# Fitting a nanobody to a bacterial DUF4258 protein

A tryptophan sits in a loop of the target, a bacterial DUF4258 domain-containing protein, offering its broad ring to a binder. The site also includes strands bearing hydrophobic side chains and a helix bearing lysine, histidine and arginine.

Target sequence: MDVGTIHRLVAEGRYEFSKHAEREREADMISTTELEEALKRCDIIENYPDDPRWPSCLVLGFSGQRPIHAVCSVKRDPEELFLITVYDPSKRPEHWMDRYKRRRR

Starting nanobody: EVQLVESGGGLVQPGRSLTLSCAASGFTISDNILGWYRQAPGKQRELVAAILEEFTYYADSVKGRFTISRDNAKNSIYLQMNSLRPEDTALYYCAAVDLSNWRESYWGQGTQVTVSS

This is the structural model for those sequences.
Amino acid sequence: MDVGTIHRLVAEGRYEFSKHAEREREADMISTTELEEALKRCDIIENYPDDPRWPSCLVLGFSGQRPIHAVCSVKRDPEELFLITVYDPSKRPEHWMDRYKRRRR
Amino acid sequence: EVQLVESGGGLVQPGRSLTLSCAASGFTISDNILGWYRQAPGKQRELVAAILEEFTYYADSVKGRFTISRDNAKNSIYLQMNSLRPEDTALYYCAAVDLSNWRESYWGQGTQVTVSS
Repeated sequence: MDVGTIHRLVAEGRYEFSKHAEREREADMISTTELEEALKRCDIIENYPDDPRWPSCLVLGFSGQRPIHAVCSVKRDPEELFLITVYDPSKRPEHWMDRYKRRRR
Repeated sequence: EVQLVESGGGLVQPGRSLTLSCAASGFTISDNILGWYRQAPGKQRELVAAILEEFTYYADSVKGRFTISRDNAKNSIYLQMNSLRPEDTALYYCAAVDLSNWRESYWGQGTQVTVSS
């Protein structure tokens, strides 16, 4: 999965939420403005390539100091970013290290 | 406690059909990823089909032959397997990914499917 494609699709407004992702975003009070800010310059921090039939990745981005995680897949025809889940990892800081970039072992 | 219980496996001849069932308890399936995986002897476990909300995904080797479906009222998913081939022989597992935390997965114990003359 290419992070540049993720940045471009977000900047173009070409993304879609699963119902789950929409509920998690709302539950963590993440605005669409905050999400777009975070994802336009996000980094891929985990790849899930072992299943090419549902390829996805975990990305980390920031809106100001606020960390935002999203699990993303790139759909084809049309090309869109599919957001599988979206959450604020700082609500569970015990699970993360390296400013939310790596899972705590 | 989350449990996934598969059923419906068996011995069938090539070209025949089977339906696998997976009943979930301890969580609600409607908002999570569920799927069928299989593992043949000496091979790695592979995703066969998955469902999230109205979205489905299939392995290329099973597209057009297998159909995943969901019944939220019964908290169950199904795999309709048509035109079975010997290479479909495997232990079939139901699995779930808990999207509320994206780190937890749950697995059933598996049901054997054997396709042989």

Residues are numbered sequentially along each chain, not by an antibody scheme. Every structure and every effect on binding described here is computed rather than measured.

At the start, the binder's CDR2 lies across target Trp54 and Phe82 and reaches the helix at Lys19 and His20. CDR1 meets target Arg23, while CDR3 covers target Tyr48, Val71 and Ile84. Each design is built from and compared with the template, meaning the best design so far.

## The helix and the rim

Following Asp31Met + Arg103Lys, the complex shows essentially unchanged predicted binding, and the starting nanobody remains the template. In CDR1, Asp31 forms a salt bridge with target Arg23, whereas methionine only grazes that residue and His20. In CDR3, Lys103 lies more closely against the target's own Arg103 than the old arginine does, bringing like charges together. The replacements may each matter little, or they may offset one another.

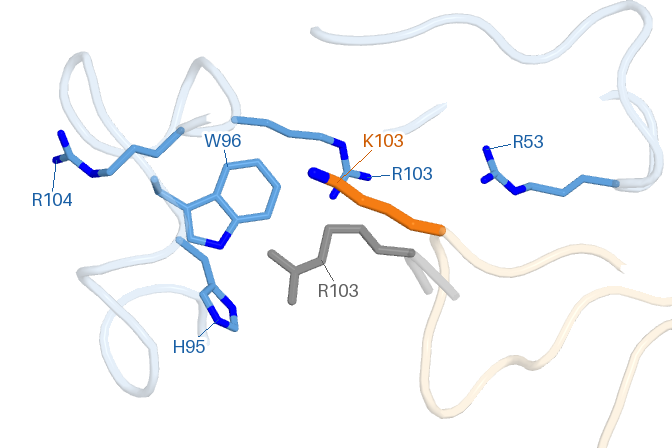
Binder Arg103Lys beside target Arg53, Trp96 and Arg103, with the old side chain in gray, the new one in orange and target residues in blue. Each close-up shows one of several predicted models, with close polar atoms joined by dashes; the text follows the consensus of the predictions, so the two can differ.

The predicted outcome of Glu53Leu + Leu99Val for engagement of the target is a large loss. In the template, CDR2's Glu53 rests against target Ser18 and Lys19 and hydrogen-bonds to the backbone of Lys19 and His20, while CDR3's Leu99 touches target His20 and Ile84. The variant cannot be placed reliably. Leucine's side chain cannot make those hydrogen bonds and valine has a shorter reach than leucine, so either could be responsible.

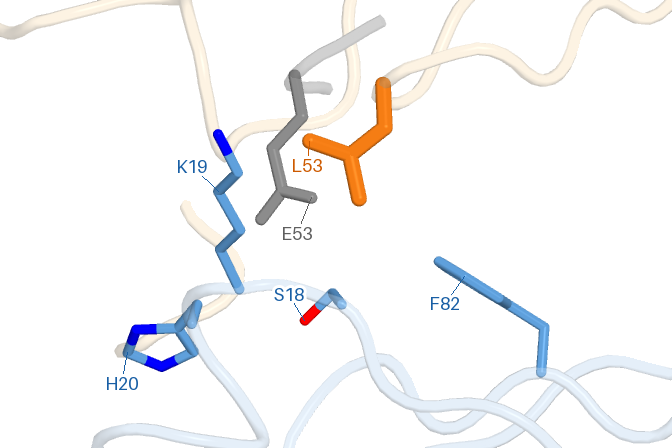
Binder Glu53Leu with target Ser18, Lys19, His20 and Phe82.

For Asp31Asn, the computed verdict is neutral, and the template keeps its aspartate. Asparagine has a similar shape but no charge, and the salt bridge to target Arg23 fades to a glancing contact. This suggests that the bridge contributes little, as is common where water competes for both charges.

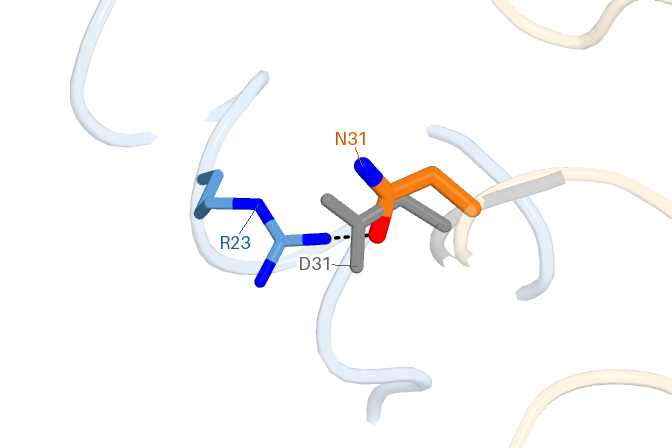
Binder Asp31Asn next to target Arg23.

## The tryptophan and the neighboring strands

Following Ala50Leu + Phe55Tyr + Arg103Pro, the complex shows improved predicted binding, and this design becomes the template. In CDR2, Ala50 scarcely reaches target Trp54, but leucine settles against it. Tyr55 keeps the old ring's contact with target Phe82, adds Trp54 and Glu16, and hydrogen-bonds to that glutamate. In CDR3, Pro103 lies against target Arg53 and Arg103 without bringing a positive charge of its own. Fuller burial of the tryptophan is a plausible explanation, although no replacement can be credited alone.

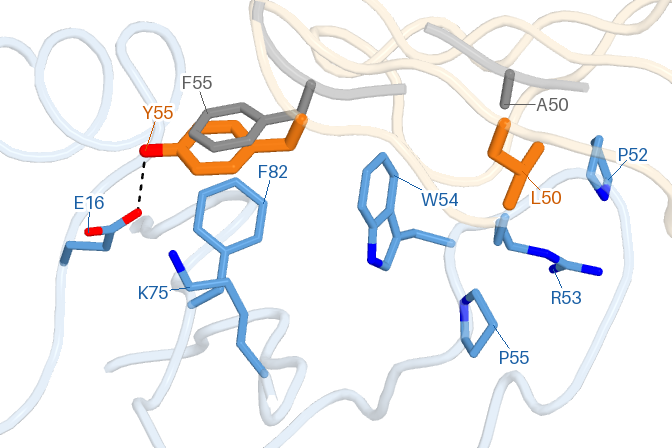
Binder Phe55Tyr and Ala50Leu among target Glu16, Trp54, Lys75 and Phe82.

The outcome of Leu52Arg + Glu53Phe + Tyr55Val is a steep fall in modelled binding, with no dependable arrangement of the complex. In the template, binder Leu52 nestles among target Trp54, Phe82 and Ile84, a hydrophobic setting likely to be costly for arginine. The design also removes Glu53's hydrogen bonds to the target helix and Tyr55's bond to target Glu16, so several CDR2 supports go at once.

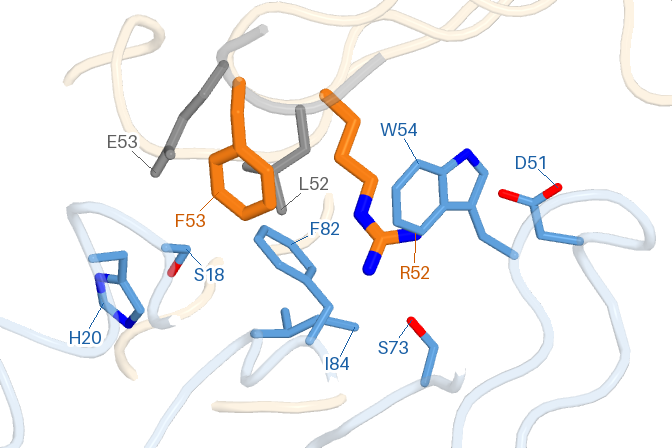
Binder Leu52Arg and Glu53Phe with target Ser18, His20, Trp54, Phe82 and Ile84.

For Leu50Phe + Leu99Gln + Asn101Asp, the predicted verdict is a large loss, and the binder's position becomes uncertain. Template Leu99 touches target His20 and Ile84 and hydrogen-bonds through its backbone to the histidine. Polar glutamine may suit that spot poorly, and phenylalanine may be too bulky where Leu50 meets target Trp54. Binder Asn101 has no lasting contact to lose, but a new charge there could still affect CDR3.

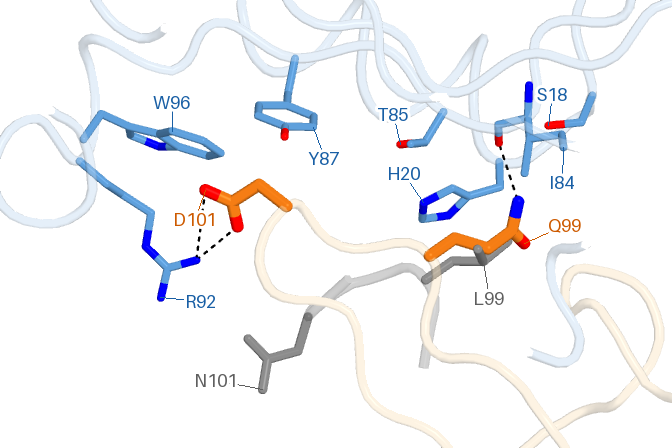
Binder Leu99Gln and Asn101Asp with target His20, Ile84, Tyr87 and Arg92.

Following Trp102Phe, the complex shows about the same predicted binding, so the template stands. This CDR3 tryptophan lies against target Tyr48, Arg53 and Val71 and hydrogen-bonds to Tyr48. Phenylalanine gives up the bond but keeps the same neighbors, which suggests that a smaller aromatic ring is enough here.

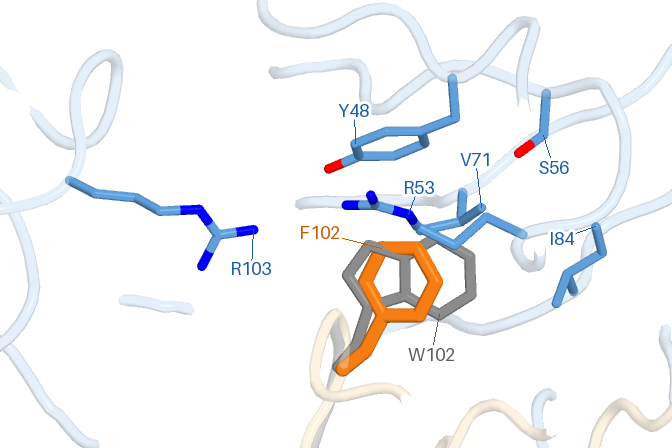
Binder Trp102Phe among target Tyr48, Arg53 and Val71.

The outcome of Glu53Asp + Trp102Phe is an improvement in predicted engagement, and both replacements enter the template. Asp53 stays against target Ser18 and Lys19, keeping the hydrogen bond to the backbone of Lys19 but not His20. Phe102 behaves as before. In CDR1, Asp31 gains close contact with target Lys19 and Arg23, and Ile33 with target Arg53. Since Trp102Phe alone is neutral, the gain points to Glu53Asp, at least alongside Phe102. The shorter acid may let the binder sit closer.

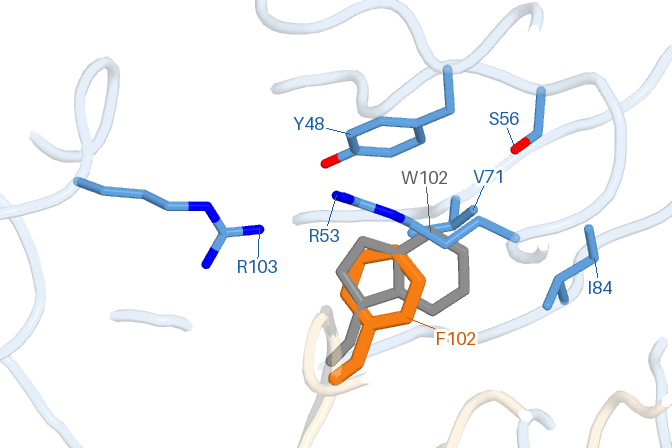
Binder Trp102Phe, from the paired design, with target Tyr48, Arg53, Val71 and Ile84.

For Tyr57Ile, the computed verdict is a gain, and isoleucine is carried forward. Old and new side chains at this CDR2 position both touch target Trp54 and Pro55. Elsewhere, binder Pro103 gains target Tyr48, while binder Leu47 loses target Pro55 and binder Leu52 loses target Ser18. The replacement is isolated, but these contacts do not clearly explain its benefit.

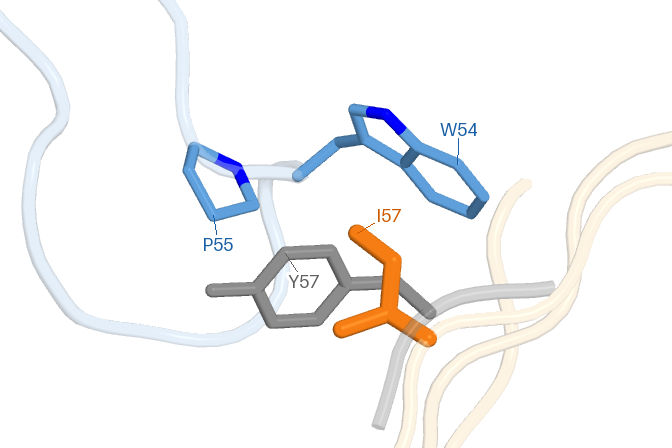
Binder Tyr57Ile beside target Trp54 and Pro55.

## Along the target's Asp51–Trp54 loop

Following Ser105Asp, the complex shows little change in predicted binding, and the template keeps serine. Both residues at this CDR3 position touch target Pro52. Aspartate adds a salt bridge to target Arg53 but also approaches target Asp51, so attraction and repulsion may cancel. Binder Pro103 meanwhile trades its contact with target Tyr48 for a backbone hydrogen bond to Arg53.

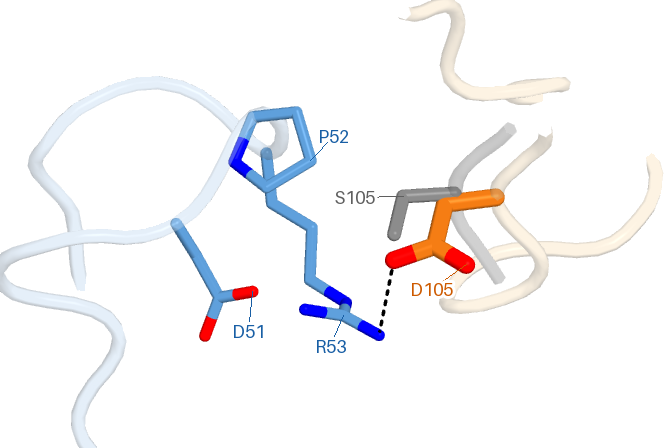
Binder Ser105Asp with target Asp51, Pro52 and Arg53.

The outcome of Glu104Lys + Ser105Asp is no appreciable change in modelled engagement, and neither is kept. Asp105 again sits near the opposing charges of target Asp51 and Arg53, and binder Pro103 again loses target Tyr48. Binder position 104 makes no persistent contact with either side chain, which probably explains why reversing its charge is tolerated.

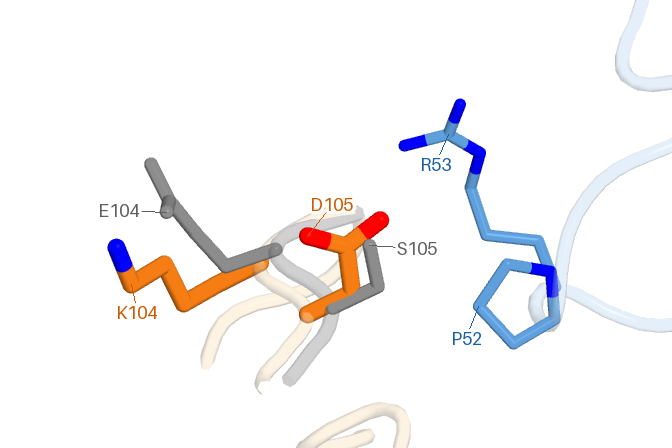
Binder Ser105Asp and Glu104Lys near target Pro52 and Arg53.

For Leu52Ile + Asn101Asp + Ser105Asp, the predicted verdict is a large loss. Ile52 retains leucine's contacts with target Trp54, Phe82 and Ile84, and binder Ile33 also reaches Ile84, but CDR3 changes partners. Asp101 forms a salt bridge with target Arg92, where asparagine has no steady partner. Binder Phe102 leaves target Tyr48, Arg53 and Val71 for His95 and Trp96, and position 105 loses target Pro52. The new bridge may draw CDR3 out of its seat, though Asn101Asp is not tested alone.

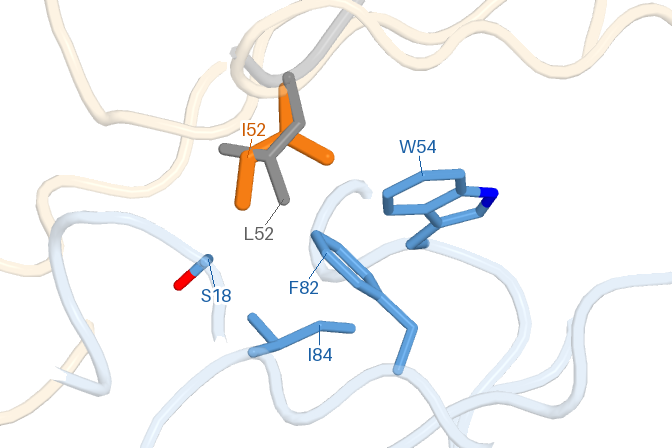
Binder Leu52Ile among target Ser18, Trp54, Phe82 and Ile84.

Following Leu52Ile + Asp98Pro, the complex shows stronger predicted binding, and the pair joins the template. Ile52 again keeps leucine's hydrophobic neighbors, and neither residue at CDR3 position 98 holds a contact with the target. Binder Glu54 gains a salt bridge to target Lys19, and Phe102 reaches target Ile84. Binder Asp31 shifts its packing from target Lys19 and Arg23 to His20, while Ile33 loses target Trp54.

Proline restricts the backbone and might steady CDR3, but its share cannot be separated from isoleucine's. The result does suggest that Leu52Ile alone is not behind the preceding loss.

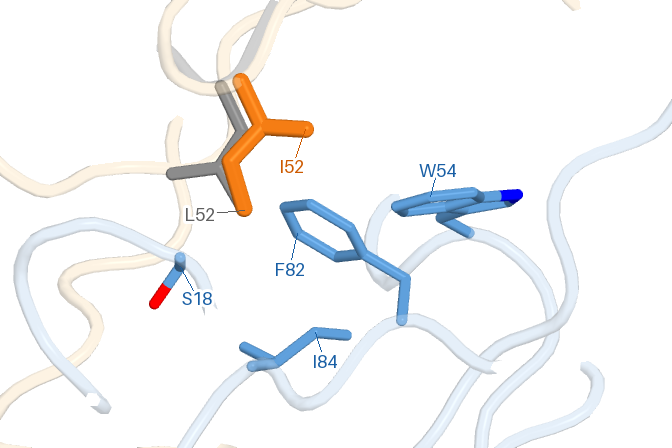
Binder Leu52Ile, from the design with Asp98Pro, beside target Trp54, Phe82 and Ile84.

## Across the CDR2 and CDR3 face

The outcome of Tyr55Phe + Ile57Phe + Val97Leu is a severe loss of predicted engagement, leaving no trustworthy placement. In the template, Tyr55 touches target Trp54 and Lys75, Ile57 also meets Trp54, and CDR3's Val97 rests on target Pro52 and Arg53. The larger side chains at 57 and 97 may crowd this loop. Tyrosine is tolerated at 57 in earlier templates, however, as is phenylalanine at 55, so neither ring is an obvious sole cause.

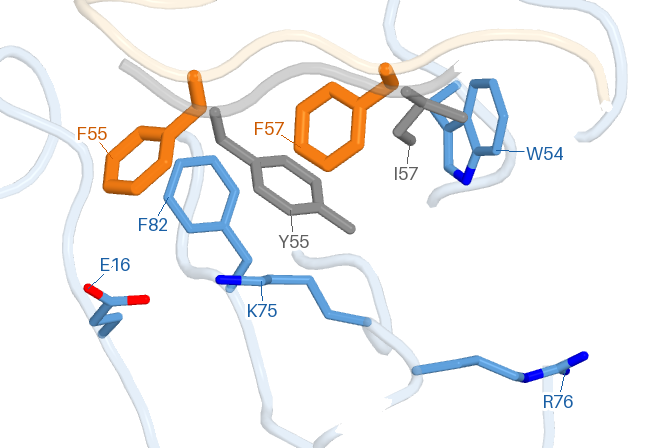
Binder Tyr55Phe and Ile57Phe with target Glu16, Trp54, Lys75 and Phe82.

For Ile52Ala + Phe102Met, the computed verdict is a large loss, and the variant's contacts cannot be read with confidence. Alanine is probably too small to fill Ile52's place among target Trp54, Phe82 and Ile84. Methionine is hydrophobic but lacks the flat ring that both phenylalanine and tryptophan present to target Tyr48, Arg53 and Val71. Either change could undermine the interface.

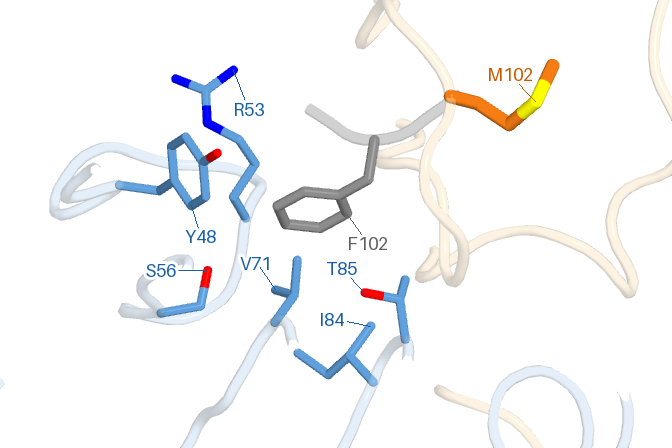
Binder Phe102Met, laid onto the template's pose, with target Tyr48, Arg53, Val71 and Ile84.

Following Asp53Gln + Val97Ile + Ser100Gly, the complex shows greatly impaired predicted binding and no settled geometry. Glutamine removes the negative charge where Asp53 meets target Ser18 and Lys19. Isoleucine adds bulk where Val97 meets target Pro52 and Arg53. Binder Ser100 only brushes target His20, but glycine could loosen CDR3. These possibilities cannot be told apart.

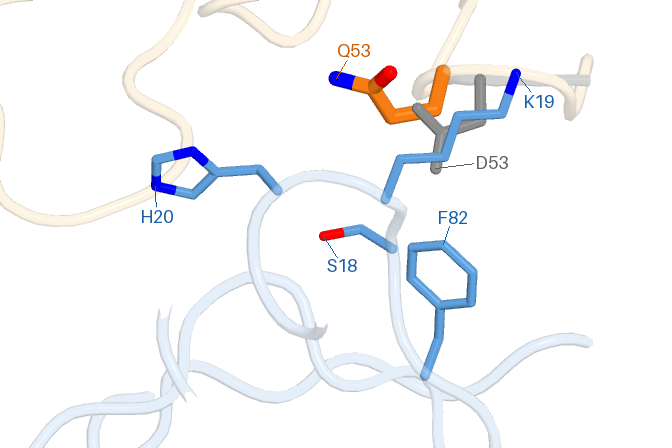
Binder Asp53Gln, superimposed on the template's pose, with target Ser18, Lys19 and His20.

The outcome of Glu54Gly + Tyr55Asn + Ile57Tyr is a large loss of modelled engagement, without a reliable bound structure. Glycine cannot keep Glu54's salt bridge to target Lys19, and asparagine offers less surface than Tyr55 to target Trp54 and Lys75. Tyrosine at 57 reverses an earlier favorable replacement beside that tryptophan. Together they plausibly loosen CDR2's hold on both helix and loop.

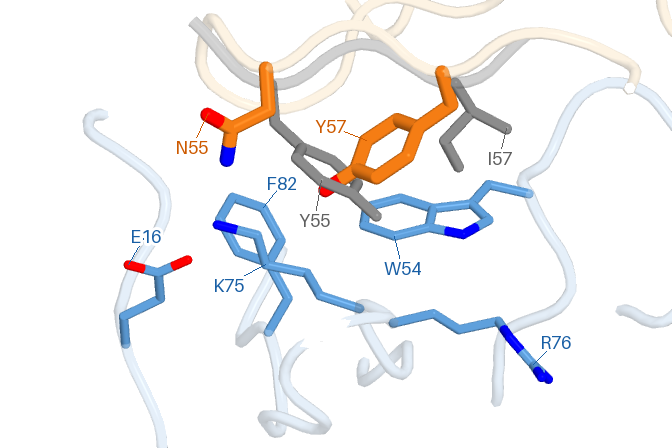
Binder Tyr55Asn and Ile57Tyr, laid onto the template's pose, with target Glu16, Trp54, Lys75 and Phe82.

## The whole interface

The best design overall is the template completed by Leu52Ile + Asp98Pro. It carries Ala50Leu + Leu52Ile + Glu53Asp + Phe55Tyr + Tyr57Ile + Asp98Pro + Trp102Phe + Arg103Pro. Its predicted binding is far better than the starting nanobody's, and its interface is modelled with confidence.

Final nanobody: EVQLVESGGGLVQPGRSLTLSCAASGFTISDNILGWYRQAPGKQRELVALIIDEYTIYADSVKGRFTISRDNAKNSIYLQMNSLRPEDTALYYCAAVPLSNFPESYWGQGTQVTVSS

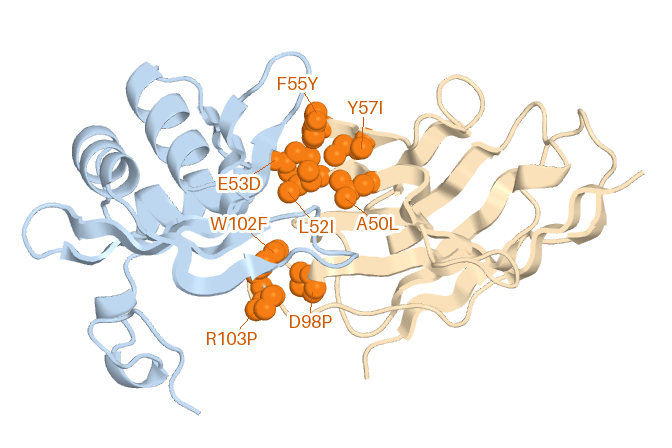
The final complex, with the target in pale blue, the binder in pale orange and side chains that differ from the start as orange spheres.

The predictions favor a binder that surrounds target Trp54 with hydrophobic surface, here from Leu50, Ile52, Tyr55 and Ile57. Binder position 52 suits leucine or isoleucine, which also reach target Phe82 and Ile84. At the helix, the preference is for a short acid at binder position 53, bonded to the backbone of target Lys19, with binder Glu54 pairing with that lysine's charge.

In CDR3, the favored designs keep Val97 against target Pro52 and Arg53, Leu99 against target His20 and Ile84, and an aromatic ring at 102 beside target Tyr48 and Val71. Prolines at binder positions 98 and 103 accompany gains, though neither is tested alone. Framework Tyr37 and Trp107 complete the interface at target Asp51 and Pro52.

The predictions argue against designs with a charged or tiny residue at binder position 52, no acid at 53, no ring at 55 or 102, extra bulk at 97, a shorter or polar residue at 99, or aspartate at 101. Each of these warnings rests on combined replacements. Charge changes at binder positions 31, 104 and 105 make little computed difference, so an added salt bridge is not in itself a reason to expect tighter binding.